# Interface edits in a minibinder against a VOC domain-containing protein

The target is a VOC domain-containing protein from Pseudoalteromonadaceae.

Target sequence: MRYLKTIIYVDNVEEVLDFYYQAFGLSAVEFTESADYGELNTGQVTLGFASHPYAQAQFKQSYIRSQPKQPALGFELTMLCNNVSESYDKAVAAGAEPLMPPCSKNEHTQAYVRAIDGTLVALVS

Starting minibinder: QRYSEEELAEAYLRVLEEVRAENPGASEKEVQRATFKRLNAQGYGHSARAMKRIKQRFAARRR

Backbone model:
Amino acid sequence: MRYLKTIIYVDNVEEVLDFYYQAFGLSAVEFTESADYGELNTGQVTLGFASHPYAQAQFKQSYIRSQPKQPALGFELTMLCNNVSESYDKAVAAGAEPLMPPCSKNEHTQAYVRAIDGTLVALVS
Amino acid sequence: QRYSEEELAEAYLRVLEEVRAENPGASEKEVQRATFKRLNAQGYGHSARAMKRIKQRFAARRR
């Protein structure tokens, strides 16, 4: 068995893909004509986004939808940055919610934001 | 480095031809995925909207 990809279910796939491009510089490698599914190039591991109707066509179980105005779901994405302060400012300018400003510990800097889909994102160096 | 959508489209066509030549048995989905991944590695970052427009512009050449 091999870990292939992670999919985050979101309200608007195109909007979120464009946000992750503007915020973190991640380019799409797949985006369906129906705009219900897309994938970002993150290096080796693929990060996907799908609409709620797309998910419900695959399985009938309900799930808690990630929303920026609700408590975050219990997972995070961790982004390795060359400069955490610049990456944090770029993400906030693209529409991310600031959570924890850049803070340095033991020669490592980290910050936290929420993506527009409500996902917790750690920025680390 | 900044570049126009036309520059991105020209790079796409070049890389698409390279990927097809290197992978003659690959599906169109595999070819497209590899093409955009290589573009990104060459410093041609792009939005999902730009990707969609470029793919549609050259759809006849994907056959």

All structures and changes in binding described here are computed predictions, not measurements.

## Helices 2 and 3 against the target's strands

The first mutant carries R33L. In binder helix 2, R33 lies against target V29, forms salt bridges with target E30 and E39, and hydrogen-bonds to target T46. The result is a large predicted loss against the starting design, which is the reference until a mutant surpasses it. The binder cannot be placed reliably, probably because leucine offers no charge to this acidic patch.

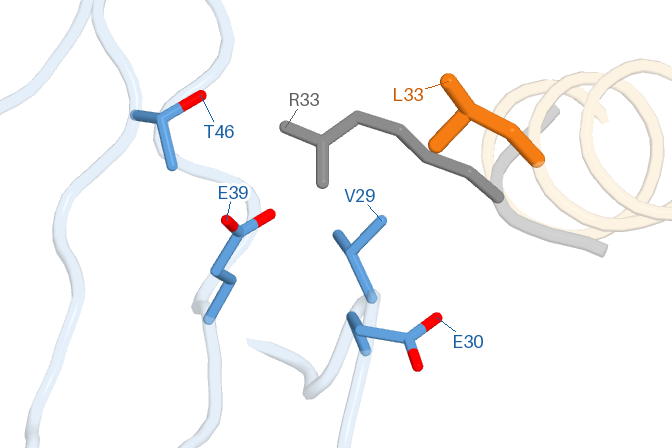
R33L beside target V29, E30, E39 and T46, with the old side chain gray, the new one orange and target residues blue. Each close-up shows one of several predicted models, with close polar atoms joined by dashes; the discussion ignores those that don't recur across predictions.

M51L and K52H alter helix 3, where M51 touches target A28, V29 and E30, and K52 touches target F31. Predicted binding is essentially unchanged, and neither edit is kept. L51 retains the methionine's contacts and adds target F31, while H52 moves to target E33. Target E30 trades its salt bridges with binder K29 and R33 for one with binder K55, so gains and losses may cancel.

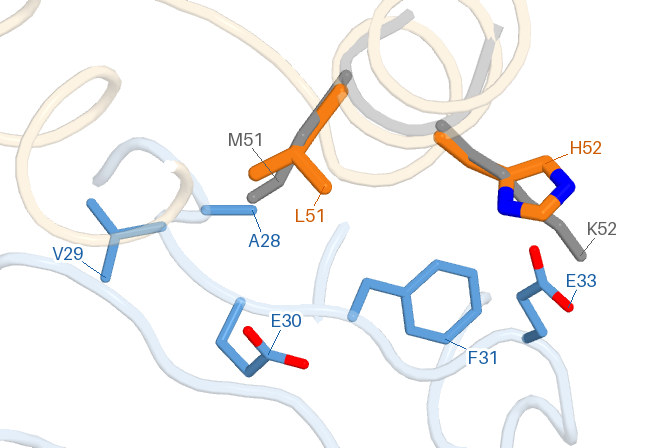
M51L and K52H with target A28, V29, E30, F31 and E33.

The next mutant pairs R33N, at the arginine that bridges target E30 and E39, with A48M in helix 3. A48 contacts target L17 and F31, and its backbone hydrogen-bonds to target D18. The pair is expected to reduce affinity sharply. No dependable binding mode emerges. Lost charge or crowding by methionine could be responsible, but the effects cannot be separated.

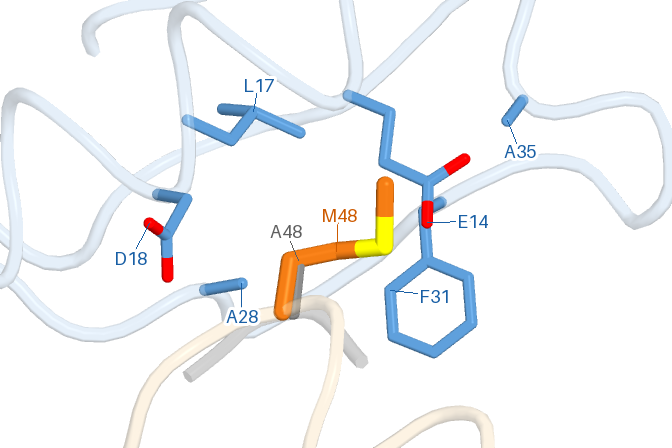
A48M among target E14, L17, D18, A28, F31 and A35.

## The connecting loop and its flanking helices

G45R changes a glycine in the loop between binder helices 2 and 3 that only grazes target Y21 and S27. The mutant is inferior by the score, and its placement is uncertain. The loop may need the flexibility of glycine or lack room for arginine.

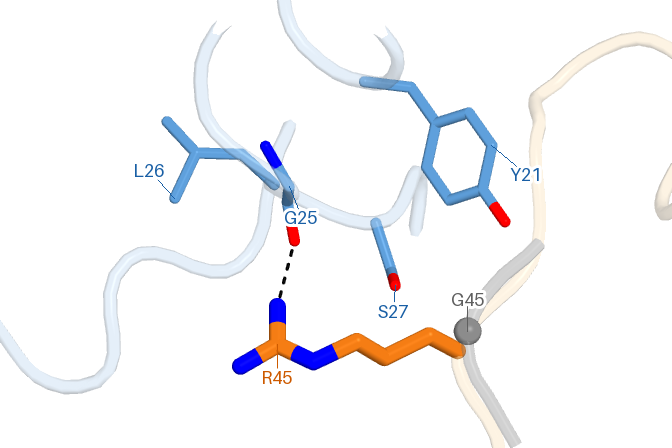
G45R near target Y21, G25, L26 and S27.

F36L shrinks a helix 2 residue in marginal contact with target A28 and V29. A predicted loss follows. L36 settles against target V29 and F31, but binder M51 loses its packing on target A28, V29 and E30. The local gain apparently fails to repay that disruption.

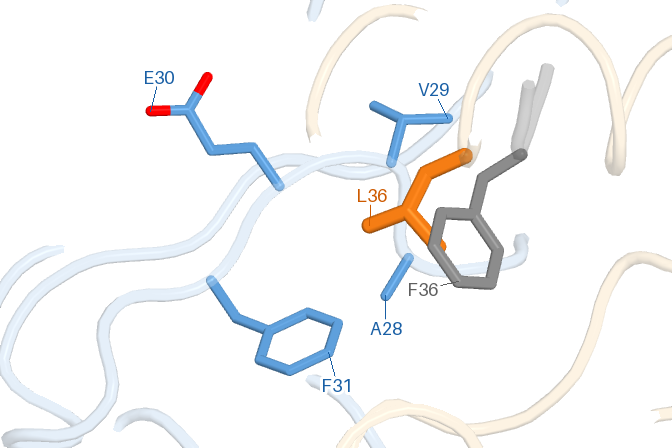
F36L with target A28, V29, E30 and F31.

K52D reverses the charge of the helix 3 lysine resting on target F31. This edit is expected to reduce affinity, and it yields no trustworthy model of the complex. Since histidine is tolerated here alongside M51L, the likely problem is a short, negative side chain facing an acidic surface.

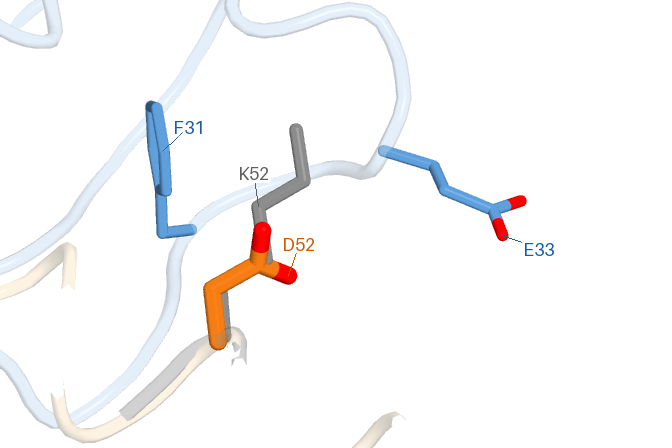
K52D beside target F31 and E33.

In helix 2, N40R replaces an asparagine that touches and hydrogen-bonds to target S27. The predicted loss is large, with no well-defined bound position. Arginine may be too long for this polar site.

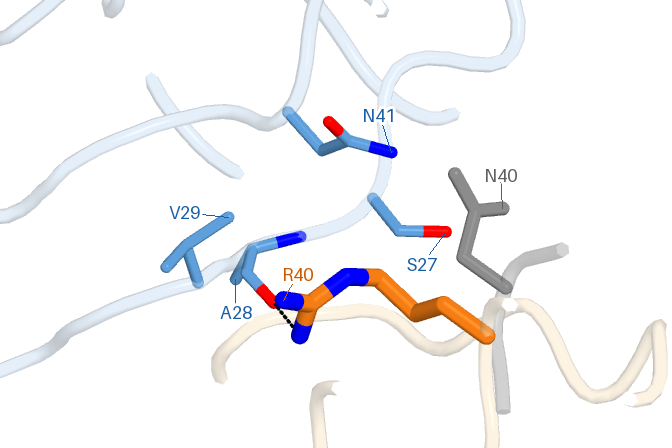
N40R with target S27, A28, V29 and N41.

K29M substitutes the helix 2 lysine that forms a salt bridge with target E30. By the score, the mutant is inferior to the reference. Its contacts cannot be assigned with confidence, but methionine plausibly suffers from having no polar group to offer the glutamate.

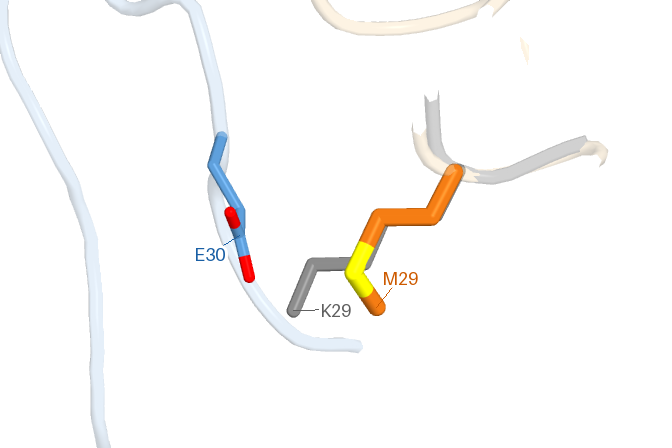
K29M near target E30, with the mutant laid onto the reference pose.

S47M enlarges the loop serine that lies against target Y21. Affinity is expected to fall steeply. The binder has no reliable placement, and one possible cause is that methionine does not fit where the loop enters helix 3.

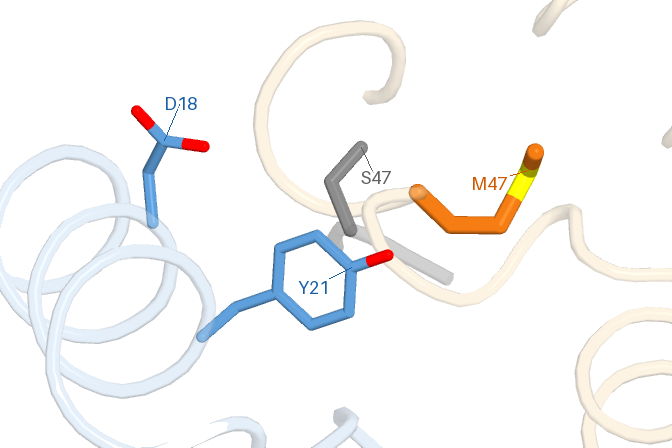
S47M beside target D18 and Y21.

## The acidic patch and the hydrophobic site

R33H puts histidine in place of the arginine that engages target V29, E30, E39 and T46. The outcome is a predicted loss, and the bound arrangement is unresolved. Histidine is shorter and mostly neutral, so it probably cannot reproduce the salt bridges.

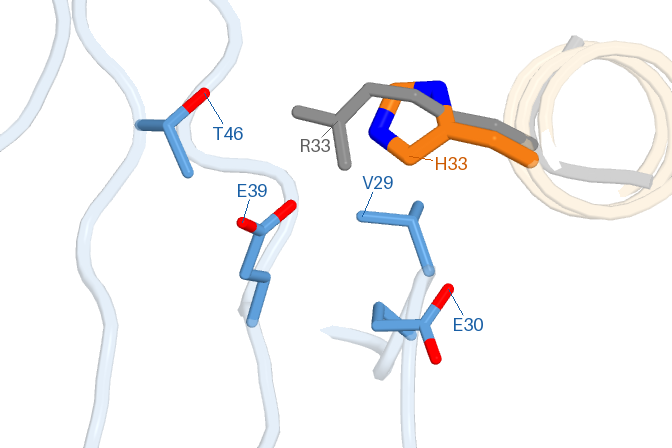
R33H with target V29, E30, E39 and T46.

A48V enlarges the helix 3 alanine that touches target L17 and F31 and bonds through its backbone to target D18. The outcome is a predicted gain, and this mutant becomes the reference. V48 packs against target L17, D18, A28 and F31, suggesting that a small branched side chain fills the hydrophobic site better. Its neighbors adjust: binder M51 reaches target F31, binder K52 gains a salt bridge with target E14, and binder N40 moves its hydrogen bond from target S27 to target N41.

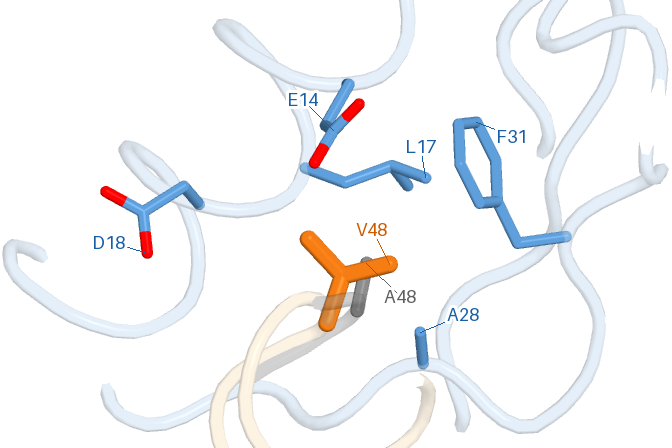
A48V among target E14, L17, D18, A28 and F31.

On the V48 background, R33A truncates the arginine, which still touches target V29 and pairs with target E30 and E39. The mutant is far inferior by the score. A33 scarcely reaches target V29 and E30, and the salt bridges are gone. Together with the other replacements, this points to a need for a long, positive side chain.

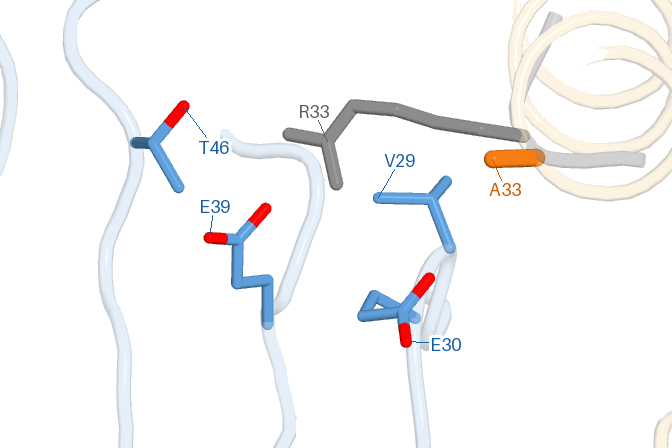
R33A with target V29, E30, E39 and T46.

## The target's loops and neighboring helix

N40R is now applied to the V48 reference, in which N40 hydrogen-bonds to target N41. It again gives a large predicted loss and no credible complex. Arginine thus seems unsuitable whichever partner the asparagine has.

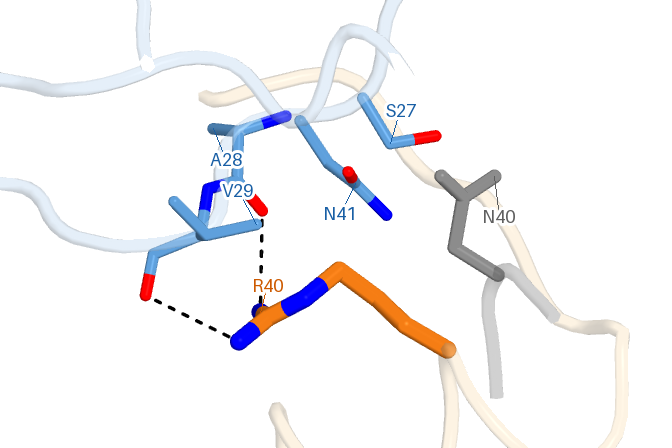
N40R beside target S27, A28, V29 and N41.

H46T and S47T change adjacent loop residues. H46 rests on target S27, bonds to it through the binder backbone, and hydrogen-bonds to the backbone of target A28, while S47 touches target Y21. Together the edits are expected to reduce affinity. T46 only brushes target Y21, T47 contacts target D18 and Y21, and binder V48 loses contact with target D18 and A28. New hydrogen bonds from binder N40 and G45 apparently do not compensate, although neither threonine can be blamed alone.

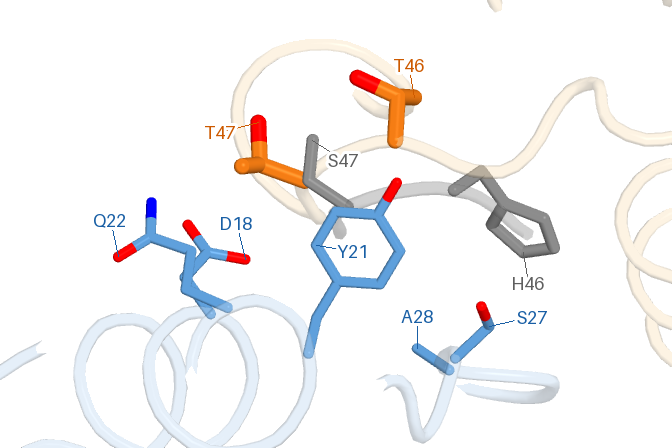
H46T and S47T with target D18, Y21, Q22, S27 and A28.

N40Q adds a methylene to the helix 2 amide that hydrogen-bonds to target N41. This mutant is superior by the score, so Q40 joins V48 in the reference. Glutamine keeps that bond, lies against target S27 and hydrogen-bonds to the backbone of target A28, taking over that role from binder H46. The extra reach probably lets a neutral amide link these target loops.

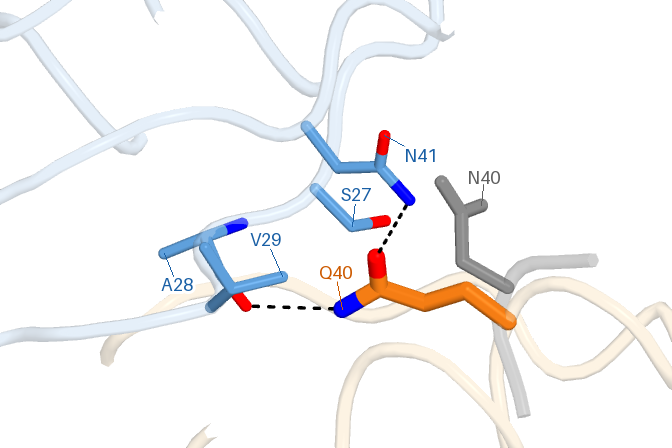
N40Q with target S27, A28, V29 and N41.

Q40F exchanges that glutamine, in contact with target S27, A28 and N41, for an aromatic residue. A predicted loss results, and Q40 stays. F40 retains only the packing on target S27, although binder H46 recovers its bond to target A28. Side-chain hydrogen bonding appears to matter more here than bulk.

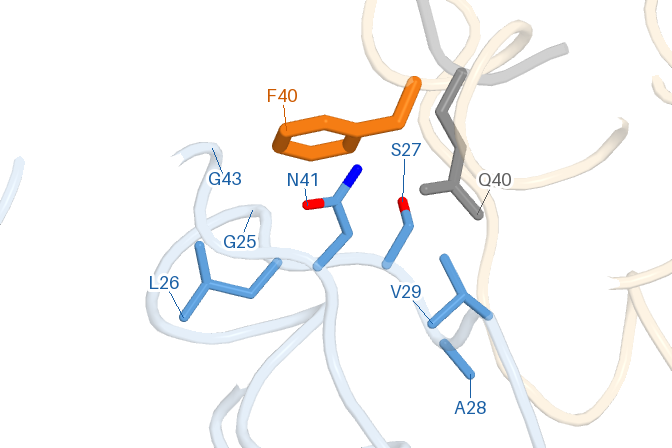
Q40F among target G25, L26, S27, A28, V29, N41 and G43.

K29Q and R49F each remove a positive charge. K29 pairs with target E30, while R49 in helix 3 forms salt bridges with target E14 and D18 and also packs against the latter. The mutant is about level with the reference by the score and is not retained. Q29 hydrogen-bonds to target E30, and F49 lies against target E14 and D18. These contacts may stand in for the salt bridges, or the edits may have opposing effects.

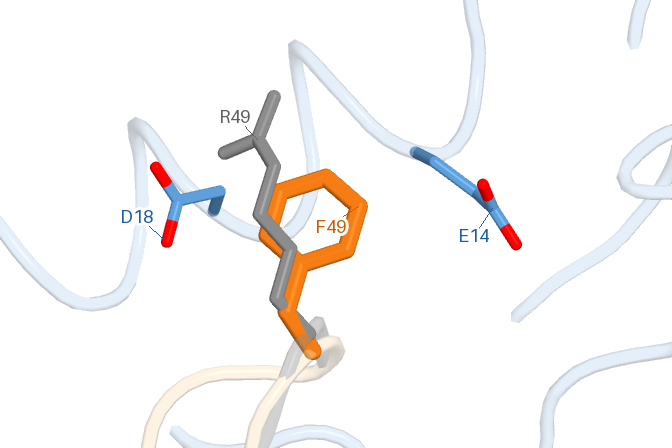
R49F beside target E14 and D18.

Another mutant combines H46F with R49F. Loop residue H46 holds target S27 through packing and a backbone hydrogen bond, and R49 bridges to target E14 and D18. The pair is expected to enhance affinity, and both edits enter the reference. F46 preserves the contacts with target S27, and F49 rests on target E14 and D18. Binder S47 gains a hydrogen bond to target D18, and binder F36 and M51 close onto target F31, with M51 leaving target A28 and V29.

Better packing may explain the result, but the preceding mutant makes similar contacts at target F31 without a predicted gain. Neither H46F nor R49F is tested alone, so the credit belongs to the pair.

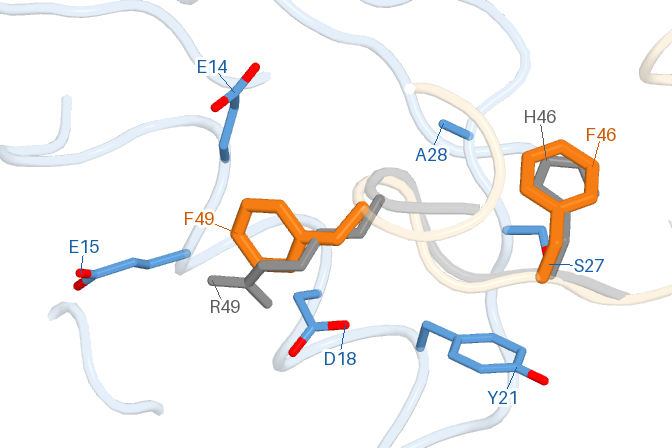
H46F and R49F with target E14, E15, D18, Y21, S27 and A28.

## The whole interface

The best design overall carries N40Q, H46F, A48V and R49F. It shows a large predicted gain over the start, and its interface is modelled with confidence.

Final sequence: QRYSEEELAEAYLRVLEEVRAENPGASEKEVQRATFKRLQAQGYGFSVFAMKRIKQRFAARRR

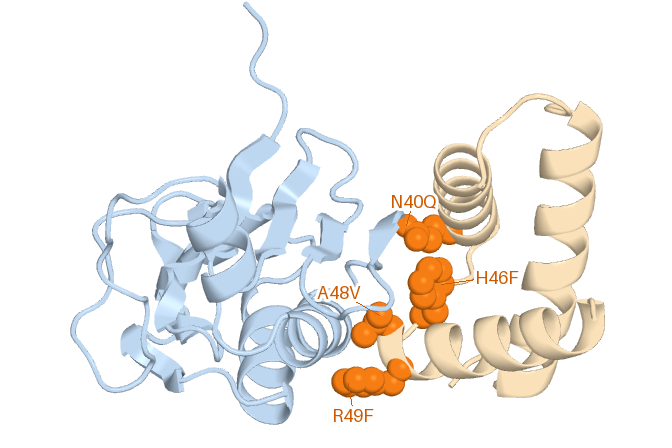
The final complex, with the target pale blue, the binder pale orange and side chains that differ from the start as orange spheres.

The predictions favor a binder that combines a charged anchor, a polar link and compact hydrophobic packing. The anchor is binder R33, facing target E30 and E39, and every mutant that replaces it shows a predicted loss. The link is binder position 40, where glutamine reaches target A28 and N41 and is preferred to asparagine, phenylalanine and especially arginine. The packing centers on valine at binder position 48, against target L17 and F31, with binder F36, M51 and K52 also gathered around target F31.

Toward the edges, the predictions favor phenylalanines at binder positions 46 and 49 as a pair, so not every acidic target residue needs a positive partner. They also favor keeping the small loop residues G45 and S47, and a positive or polar side chain at binder position 29 facing target E30. They argue against long side chains at binder positions 45 and 47, paired threonines at 46 and 47, leucine at 36, methionine at 29 and aspartate at 52.